Side-chain replacements in an antibody Fv against a Streptomyces thioredoxin family protein

The binder covers a surface of this Streptomyces thioredoxin family protein where two helices lie beside strands and their connecting loops. Acidic side chains dot the area, among hydrophobic patches and several arginines.

Target, possibly one domain of the protein: MKYASAVIEVNSVEQFSELLDTEPRLIVMFTATWCGPCRAIKPEFDRQSMEHGTVTFASVDIDRTPELARQFRIRQVPTFFAIVDGEQHDNFSGANWQRLDDMVHYLASH

Starting Fv: VH: EVKLLESGPGLVAPSESLSITCTISGFSLTDHGVSWIRQPPGKGLEWLGVITKAGRTRFNSLFKSRLSITRDNSKSQVFLEMDSLQTDDTAMYYCAKRRAGAGMDYWGQGTSVTVSS VL: EIVMTQSPKFMSTSIGDRVNITCKATQNEPFLITWYQQKPGQSPQALIFLNTVRFTGVPARFTGSGSGTDFTLTINNVKSEDLADYFCLQSNKSPHTFGSGTKLEIK

Folding the sequences together gives this model.
């Protein structure tokens, strides 16, 4: 069964810059195709994107868009950032379902 | 063509209030926010605050309760209000098209405000 | 709040030279830096965003670099039209803060 998803795949620095400008509540997942933990948590990320329509969910593949990975100093995947009105509020690394849920609820309430 | 134009009072007496209108064209306020910046004579730039495309505001804490930013989308106007002006509030005041994560991309030409008795 | 320490304050250079202007942040965070050019009597114009990415229309001789707390704007092959003040900006956290500025003069 396919998961319904509202996650935006970011394919360029320019696209990312536009999301920062347009989306008031943004959660960004840095990921890679070779990353087992990323595949494990992705269904939950997708499900949360459908449940929280006021929060914009984006994914960045660190190999496809390495400049963003460098700018955010991504050292492991998955890594998640909470961004409110273009300002960084929180981040964490690893496939941590509880931290993901906490971050999404934080964004949804702000 | 993106254009922003500031219109302000020019001269303000100490302790009085400042109102500046930013009139925009070439983009919609529902698509992009507007930031306010000032530059005291011969000095650097100070960020005052922003109103986002969603209408939310954020202010520089140094100006805390003195600032208000509002807008009228139908008139393509953004308004800066500042209370209790003192002589060190003398500056060129700019509005600029917001580009989150990148600051501002297009700036108005600015309007000069002098606080003097 | 985050202070952006910019250096040098003043630089005099010759056409064709390479110039480096630095900004240093007081806190070690993954900052996203924007660089502005302000020519005499003009409003600022955007050069670089996200530390390294040129705005459309900005000449390739302008490059940005750095991460963490140290950021550099490099002007290669300086031209007479580069006479301006240069400012960095951090917009990661409120209040957004500018560097103190660098005045570039051309001999």
């Amino acid at each position: 069964m396919k998961y319904a998803s509202a996650v935006i795949e970011v394919n360029s620095v320019e696209q990312f810059s536009e999301l920062l400008d347009t989306e008031p509540r943004l959660i960004v997942m840095f990921t890679a195709t070779w990353c087992g933990p990323c595949r494990a948590i992705k269904p939950e990320f997708d499900r949360q994107s459908m449940e929280h329509g006021t929060v914009t969910f984006a994914s960045v593949d660190i190999d496809r868009t390495p400049e963003l990975a460098r700018q955010f100093r991504i050292r492991q995947v998955p890594t998640f950032f909470a961004i409110v009105d273009g300002e960084q509020h929180d981040n964490f690394s690893g496939a941590n379902w509880q931290r993901l849920d906490d971050m999404v609820h934080y964004l949804a309430s702000h | 063509e993106v254009k922003l134009l500031e219109s302000g009072p020019g001269l303000v007496a100490p302790s009085e209030s400042l109102s500046i209108t930013c009139t925009i064209s070439g983009f919609s306020l529902t698509d992009h926010g507007v930031s306010w910046i000032r530059q005291p004579p011969g000095k650097g730039l100070e960020w005052l605050g922003v109103i986002t495309k969603a209408g939310r505001t954020r202010f520089n804490s140094l100006f805390k309760s003195r600032l208000s930013i509002t807008r009228d989308n139908s008139k393509s106007q953004v308004f800066l209000e500042m209370d209790s002006l003192q002589t060190d509030d003398t500056a060129m005041y700019y509005c600029a098209k917001r580009r989150a994560g990148a600051g501002m991309d297009y700036w108005g030409q600015g309007t000069s405000v002098t606080v003097s008795s | 709040e985050i202070v952006m320490t910019q250096s040098p304050k003043f630089m005099s250079t010759s056409i064709g030279d390479r110039v480096n202007i630095t900004c240093k942040a007081t806190q070690n965070e993954p900052f996203l830096i924007t660089w502005y050019q302000q020519k005499p009597g003009q409003s600022p114009q955007a050069l670089i965003f996200l530390n390294t990415v040129r705005f459309t229309g900005v000449p390739a001789r302008f490059t940005g670099s750095g991460s963490g707390t140290d950021f550099t704007l490099t002007i290669n092959n300086v031209k007479s039209e580069d006479l301006a003040d240069y400012f960095c900006l951090q917009s990661n956290k409120s209040p957004h803060t500018f560097g103190s500025g660098t005045k570039l003069e051309i001999k």

Structures and changes in binding alike come from computation, not measurement. Numbering is sequential along each chain. Binder residues are marked heavy or light, and unmarked residues belong to the target. Each trial makes one replacement in the template, the best design so far.

If light S94->K is engineered into the starting Fv, the target is predicted to find it a far looser partner. The CDR-L3 serine hydrogen-bonds to E87. Lysine might seem a natural match for that glutamate, but the complex cannot be modelled with confidence, so the cause stays unknown.

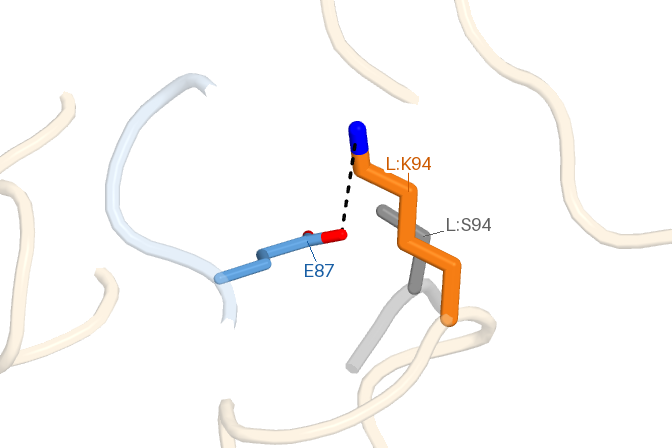
Light S94->K near E87, with the old side chain gray, the new one orange and target residues blue. Dashes in these pictures mark polar contacts in a single prediction; the discussion ignores those that don't recur across predictions.

Relative to the template, heavy G33->F is predicted to bind better. The CDR-H1 glycine has no lasting contact, whereas phenylalanine rests against D85, perhaps filling empty space. Light P30 gains contact with F81 and light L50 with S17, although heavy H32 loses its hydrogen bond to D21 and heavy A100 its packing against L20 and D21. This variant becomes the template.

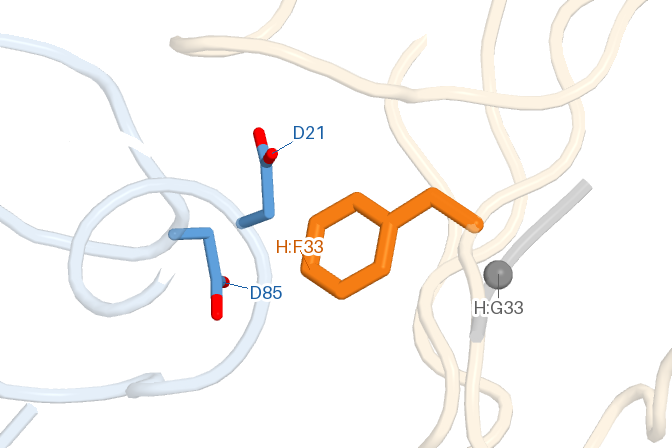
Heavy G33->F with D21 and D85.

Heavy A54->R seems, in the model, to hurt binding. The CDR-H2 alanine makes no consistent contact, while arginine brings a positive charge close to R25. Heavy R56 already sits near that arginine, so added repulsion is a plausible cause. Alanine stays.

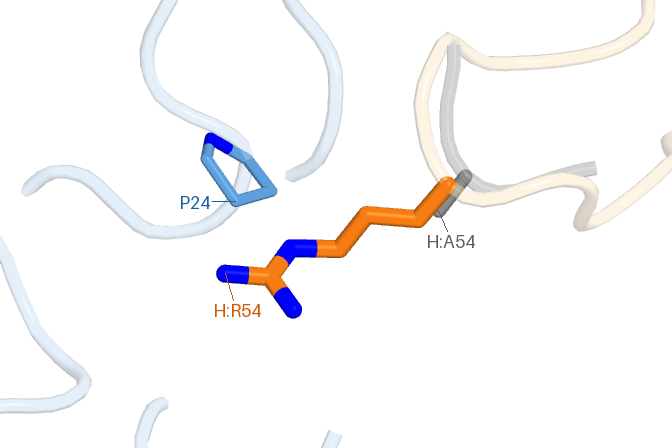
Heavy A54->R beside P24.

In silico, the light L32->V variant's affinity declines relative to the template. The CDR-L1 leucine lies against F72, which the shorter valine only grazes. The hydrogen bonds from the light P30 backbone to Q88 and from light S94 to E87 also go. Leucine stays, its reach apparently suited to this aromatic patch.

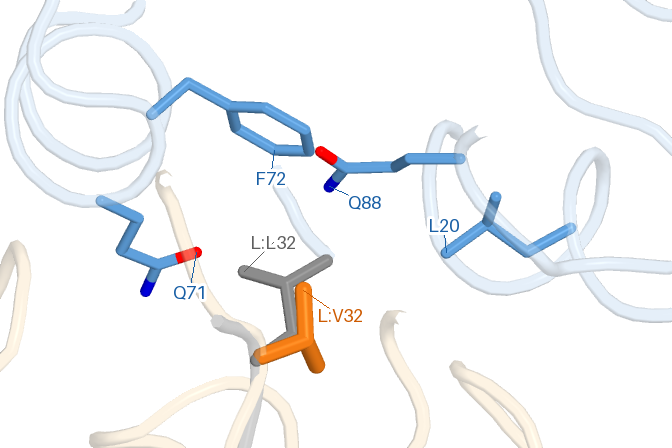
Light L32->V with L20, Q71, F72 and Q88.

With heavy G101->I built in, the target is expected to find the Fv a much looser partner. This CDR-H3 glycine hydrogen-bonds through its backbone to S17 and D21. Isoleucine trades those bonds for packing against S17 and L20, and light L50 shifts from S17 to Q71. A branched side chain probably keeps the backbone from approaching the helix closely. Glycine stays.

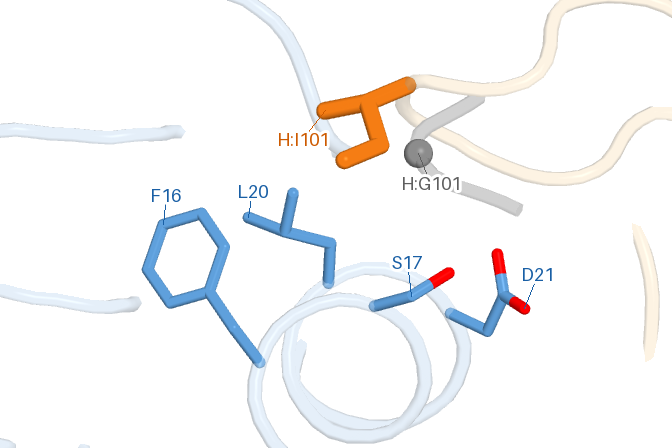
Heavy G101->I with F16, S17, L20 and D21.

Against the template, light V53->N is computed to bind better. Valine and asparagine both touch V13 from CDR-L2, so the contacts do not explain the gain. An amide may simply suit a spot with polar neighbours. The template now includes this replacement.

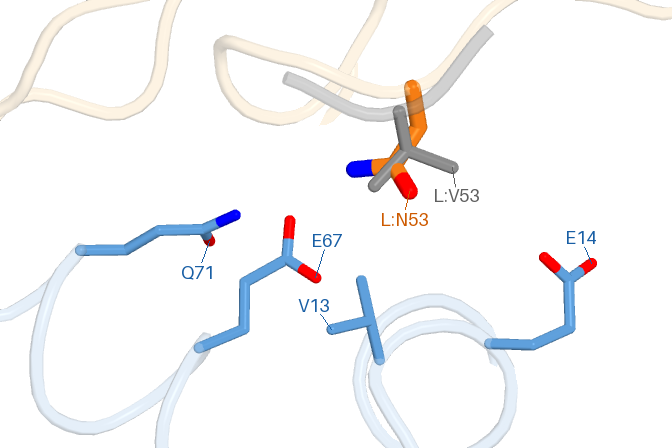
Light V53->N with V13, E14, E67 and Q71.

Light T52->K appears to hurt predicted binding. The CDR-L2 threonine hydrogen-bonds to E67. Lysine lies along E67 and forms a salt bridge with it, but also approaches the positive R70. That repulsion, with the cost of ordering a long side chain, may outweigh the new ion pair. Threonine stays.

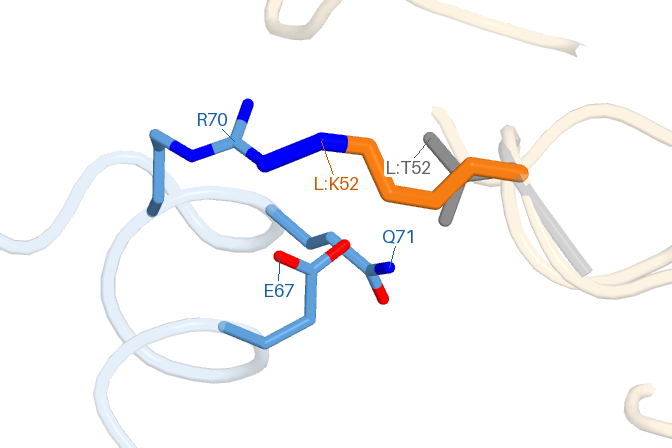
Light T52->K with E67, R70 and Q71.

For heavy K53->D, computed affinity falls below the template's. The CDR-H2 lysine donates a hydrogen bond to the T22 backbone, while aspartate hardly reaches T22, and heavy R99 loses its bond to S17. A short carboxylate cannot replace a long donor, and nearby acidic D21 and E23 probably disfavor it too. Lysine stays.

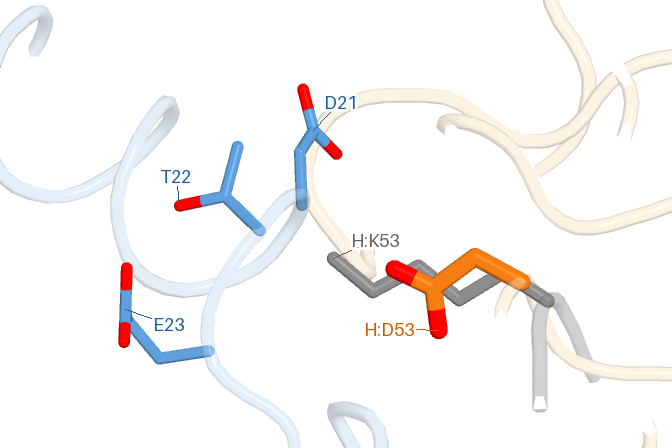
Heavy K53->D with D21, T22 and E23.

Given light S91->T, the target is predicted to find the Fv a tighter partner. Both side chains merely brush G86 and E87 from CDR-L3. The changes lie in CDR-L2, where light N51 now touches and hydrogen-bonds to Q71, and light N53 bonds to E67. The extra methyl may act indirectly by adjusting how the light chain sits. This variant becomes the template.

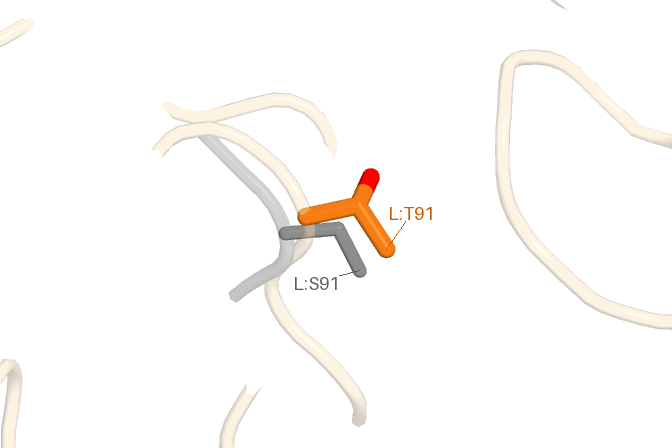
Light S91->T, with no target residue near enough to draw.

Compared with the template, heavy T52->S is predicted to bind about the same. The CDR-H2 threonine by now only skims D85, and serine gives up even that. So marginal a contact apparently contributes little. The template keeps threonine.

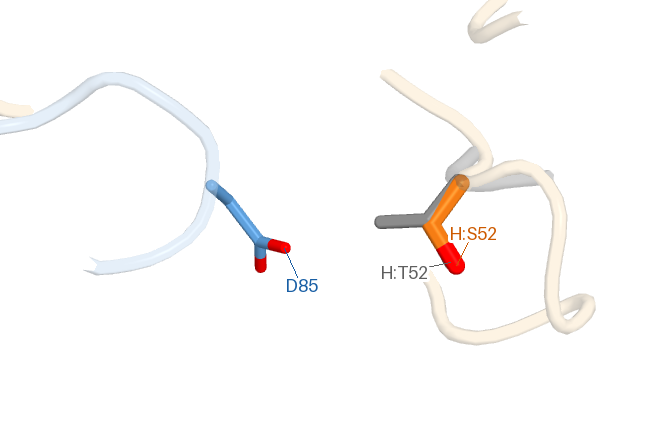
Heavy T52->S near D85.

Heavy R98->I looks harmful to modelled binding. The CDR-H3 arginine hydrogen-bonds to the backbones of L20 and D85, linking two parts of the site, while isoleucine holds no contact. Heavy R99 gains contact with D21, but the backbones of heavy G101 and heavy A102 let go of it. Arginine stays, and likely helps position the whole loop.

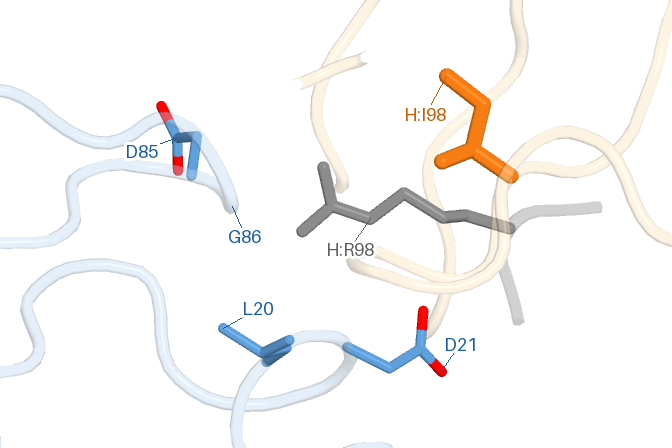
Heavy R98->I with L20, D21, D85 and G86.

In silico, affinity for the light L32->Y variant drops below the template's. Tyrosine keeps leucine's contact with F72, adds L20 and Q88, and hydrogen-bonds to the G86 backbone. Light L50 and light N53 also gain contact with V13. However, light N51 and light N53 lose their bonds to Q71 and E67, and light N92 stops packing against Q88. Taken with the valine result, this suggests a space sized for leucine, which stays.

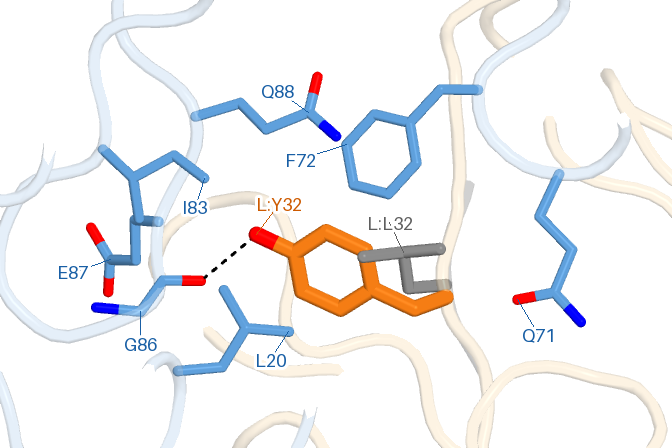
Light L32->Y with L20, Q71, F72, I83, G86, E87 and Q88.

If light F49->T is introduced, the target should, by prediction, find the Fv a far looser partner. This framework phenylalanine leans on S17, and threonine loses touch with the target. Heavy R99 picks up D21, but hydrogen bonds vanish from heavy R98 to L20, heavy A102 to D21 and light T52 to Q71. The ring may brace loops of both chains, and it stays.

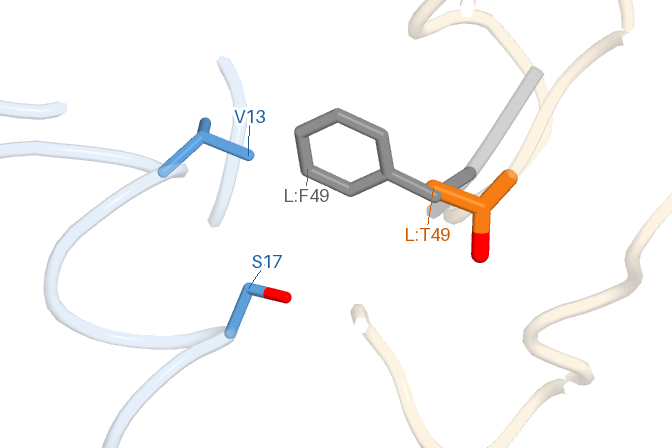
Light F49->T with V13 and S17.

Relative to the template, light N92->Q is expected to bind far worse. In CDR-L3, glutamine retains asparagine's packing and backbone pairing with Q88 and adds another hydrogen bond to it. Yet heavy R98 releases L20, heavy A102 releases D21 and light P30 leaves F81. The extra methylene may nudge the whole Fv out of place. Asparagine stays.

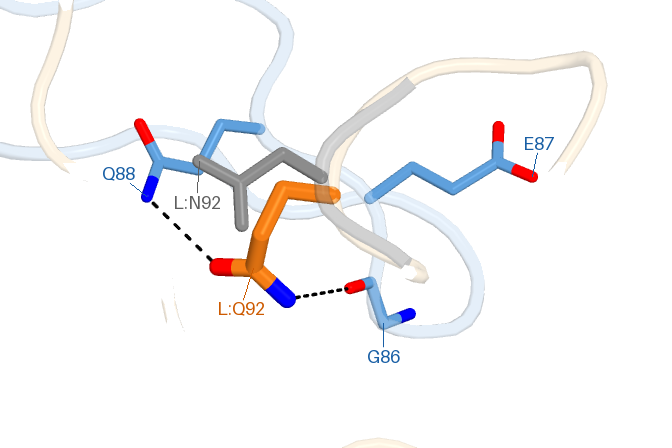
Light N92->Q with G86, E87 and Q88.

Light L50->N seems to hurt computed binding greatly. The CDR-L2 leucine sits against S17, and asparagine hydrogen-bonds to it instead. Heavy T52 gains contact with D85, and light F31 with F72 and Q88, but heavy R98 loses its bond to L20 and heavy G101 and heavy A102 lose theirs to D21. Hydrophobic bulk here probably helps seat CDR-H3. Leucine stays.

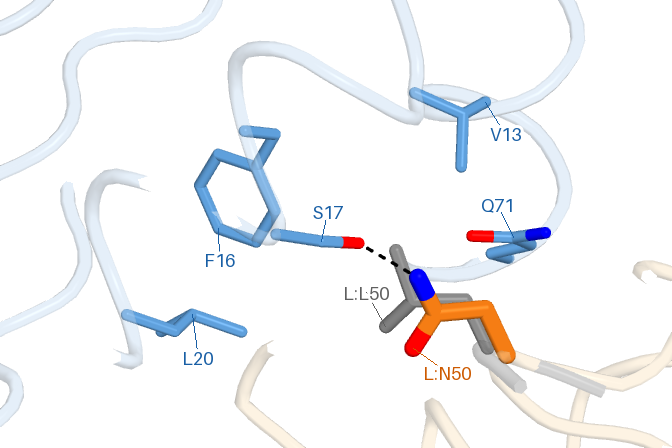
Light L50->N with V13, F16, S17, L20 and Q71.

The best design overall carries heavy G33->F / light V53->N / light S91->T. It is predicted to bind far better than the starting Fv, and its interface is modelled with confidence.

Final Fv: VH: EVKLLESGPGLVAPSESLSITCTISGFSLTDHFVSWIRQPPGKGLEWLGVITKAGRTRFNSLFKSRLSITRDNSKSQVFLEMDSLQTDDTAMYYCAKRRAGAGMDYWGQGTSVTVSS VL: EIVMTQSPKFMSTSIGDRVNITCKATQNEPFLITWYQQKPGQSPQALIFLNTNRFTGVPARFTGSGSGTDFTLTINNVKSEDLADYFCLQTNKSPHTFGSGTKLEIK

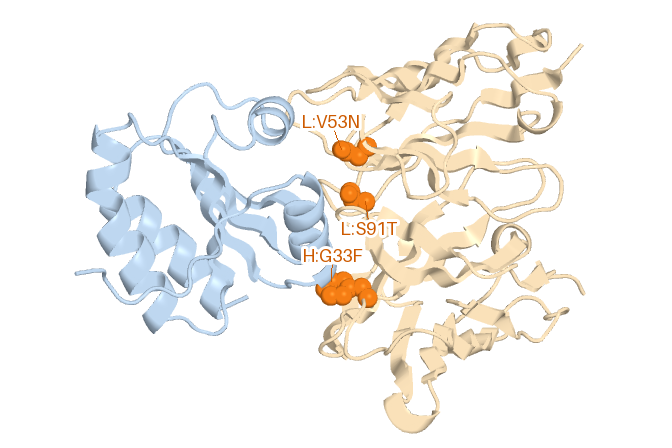
The final complex, with the target pale blue, the binder pale orange and the side chains that differ from the start as orange spheres.

The predictions favor a binder whose CDR-H3 backbone lies close against D21, using heavy A100, heavy G101 and heavy A102, with the glycine left free of bulk. Long, positive donors at heavy 98 and heavy 53 reach the backbones of L20, D85 and T22. An aromatic ring at heavy 33 suits the space beside D85, where heavy R56 and heavy R58 form salt bridges, though neither arginine is tested.

On the light chain, the predictions favor hydrophobic side chains of the right size: phenylalanine at 49 and leucine at 50 against S17, and leucine at 32 against F72. Compact, neutral polar residues at light 51 to 53 suit E67 and Q71, as do light N92 at Q88 and light S94 at E87, with threonine preferred at light 91. They disfavor added positive charge near R25 or R70, lysine at light 94, aspartate at heavy 53, and any new local contact that costs the hydrogen bonds holding the rest of the interface.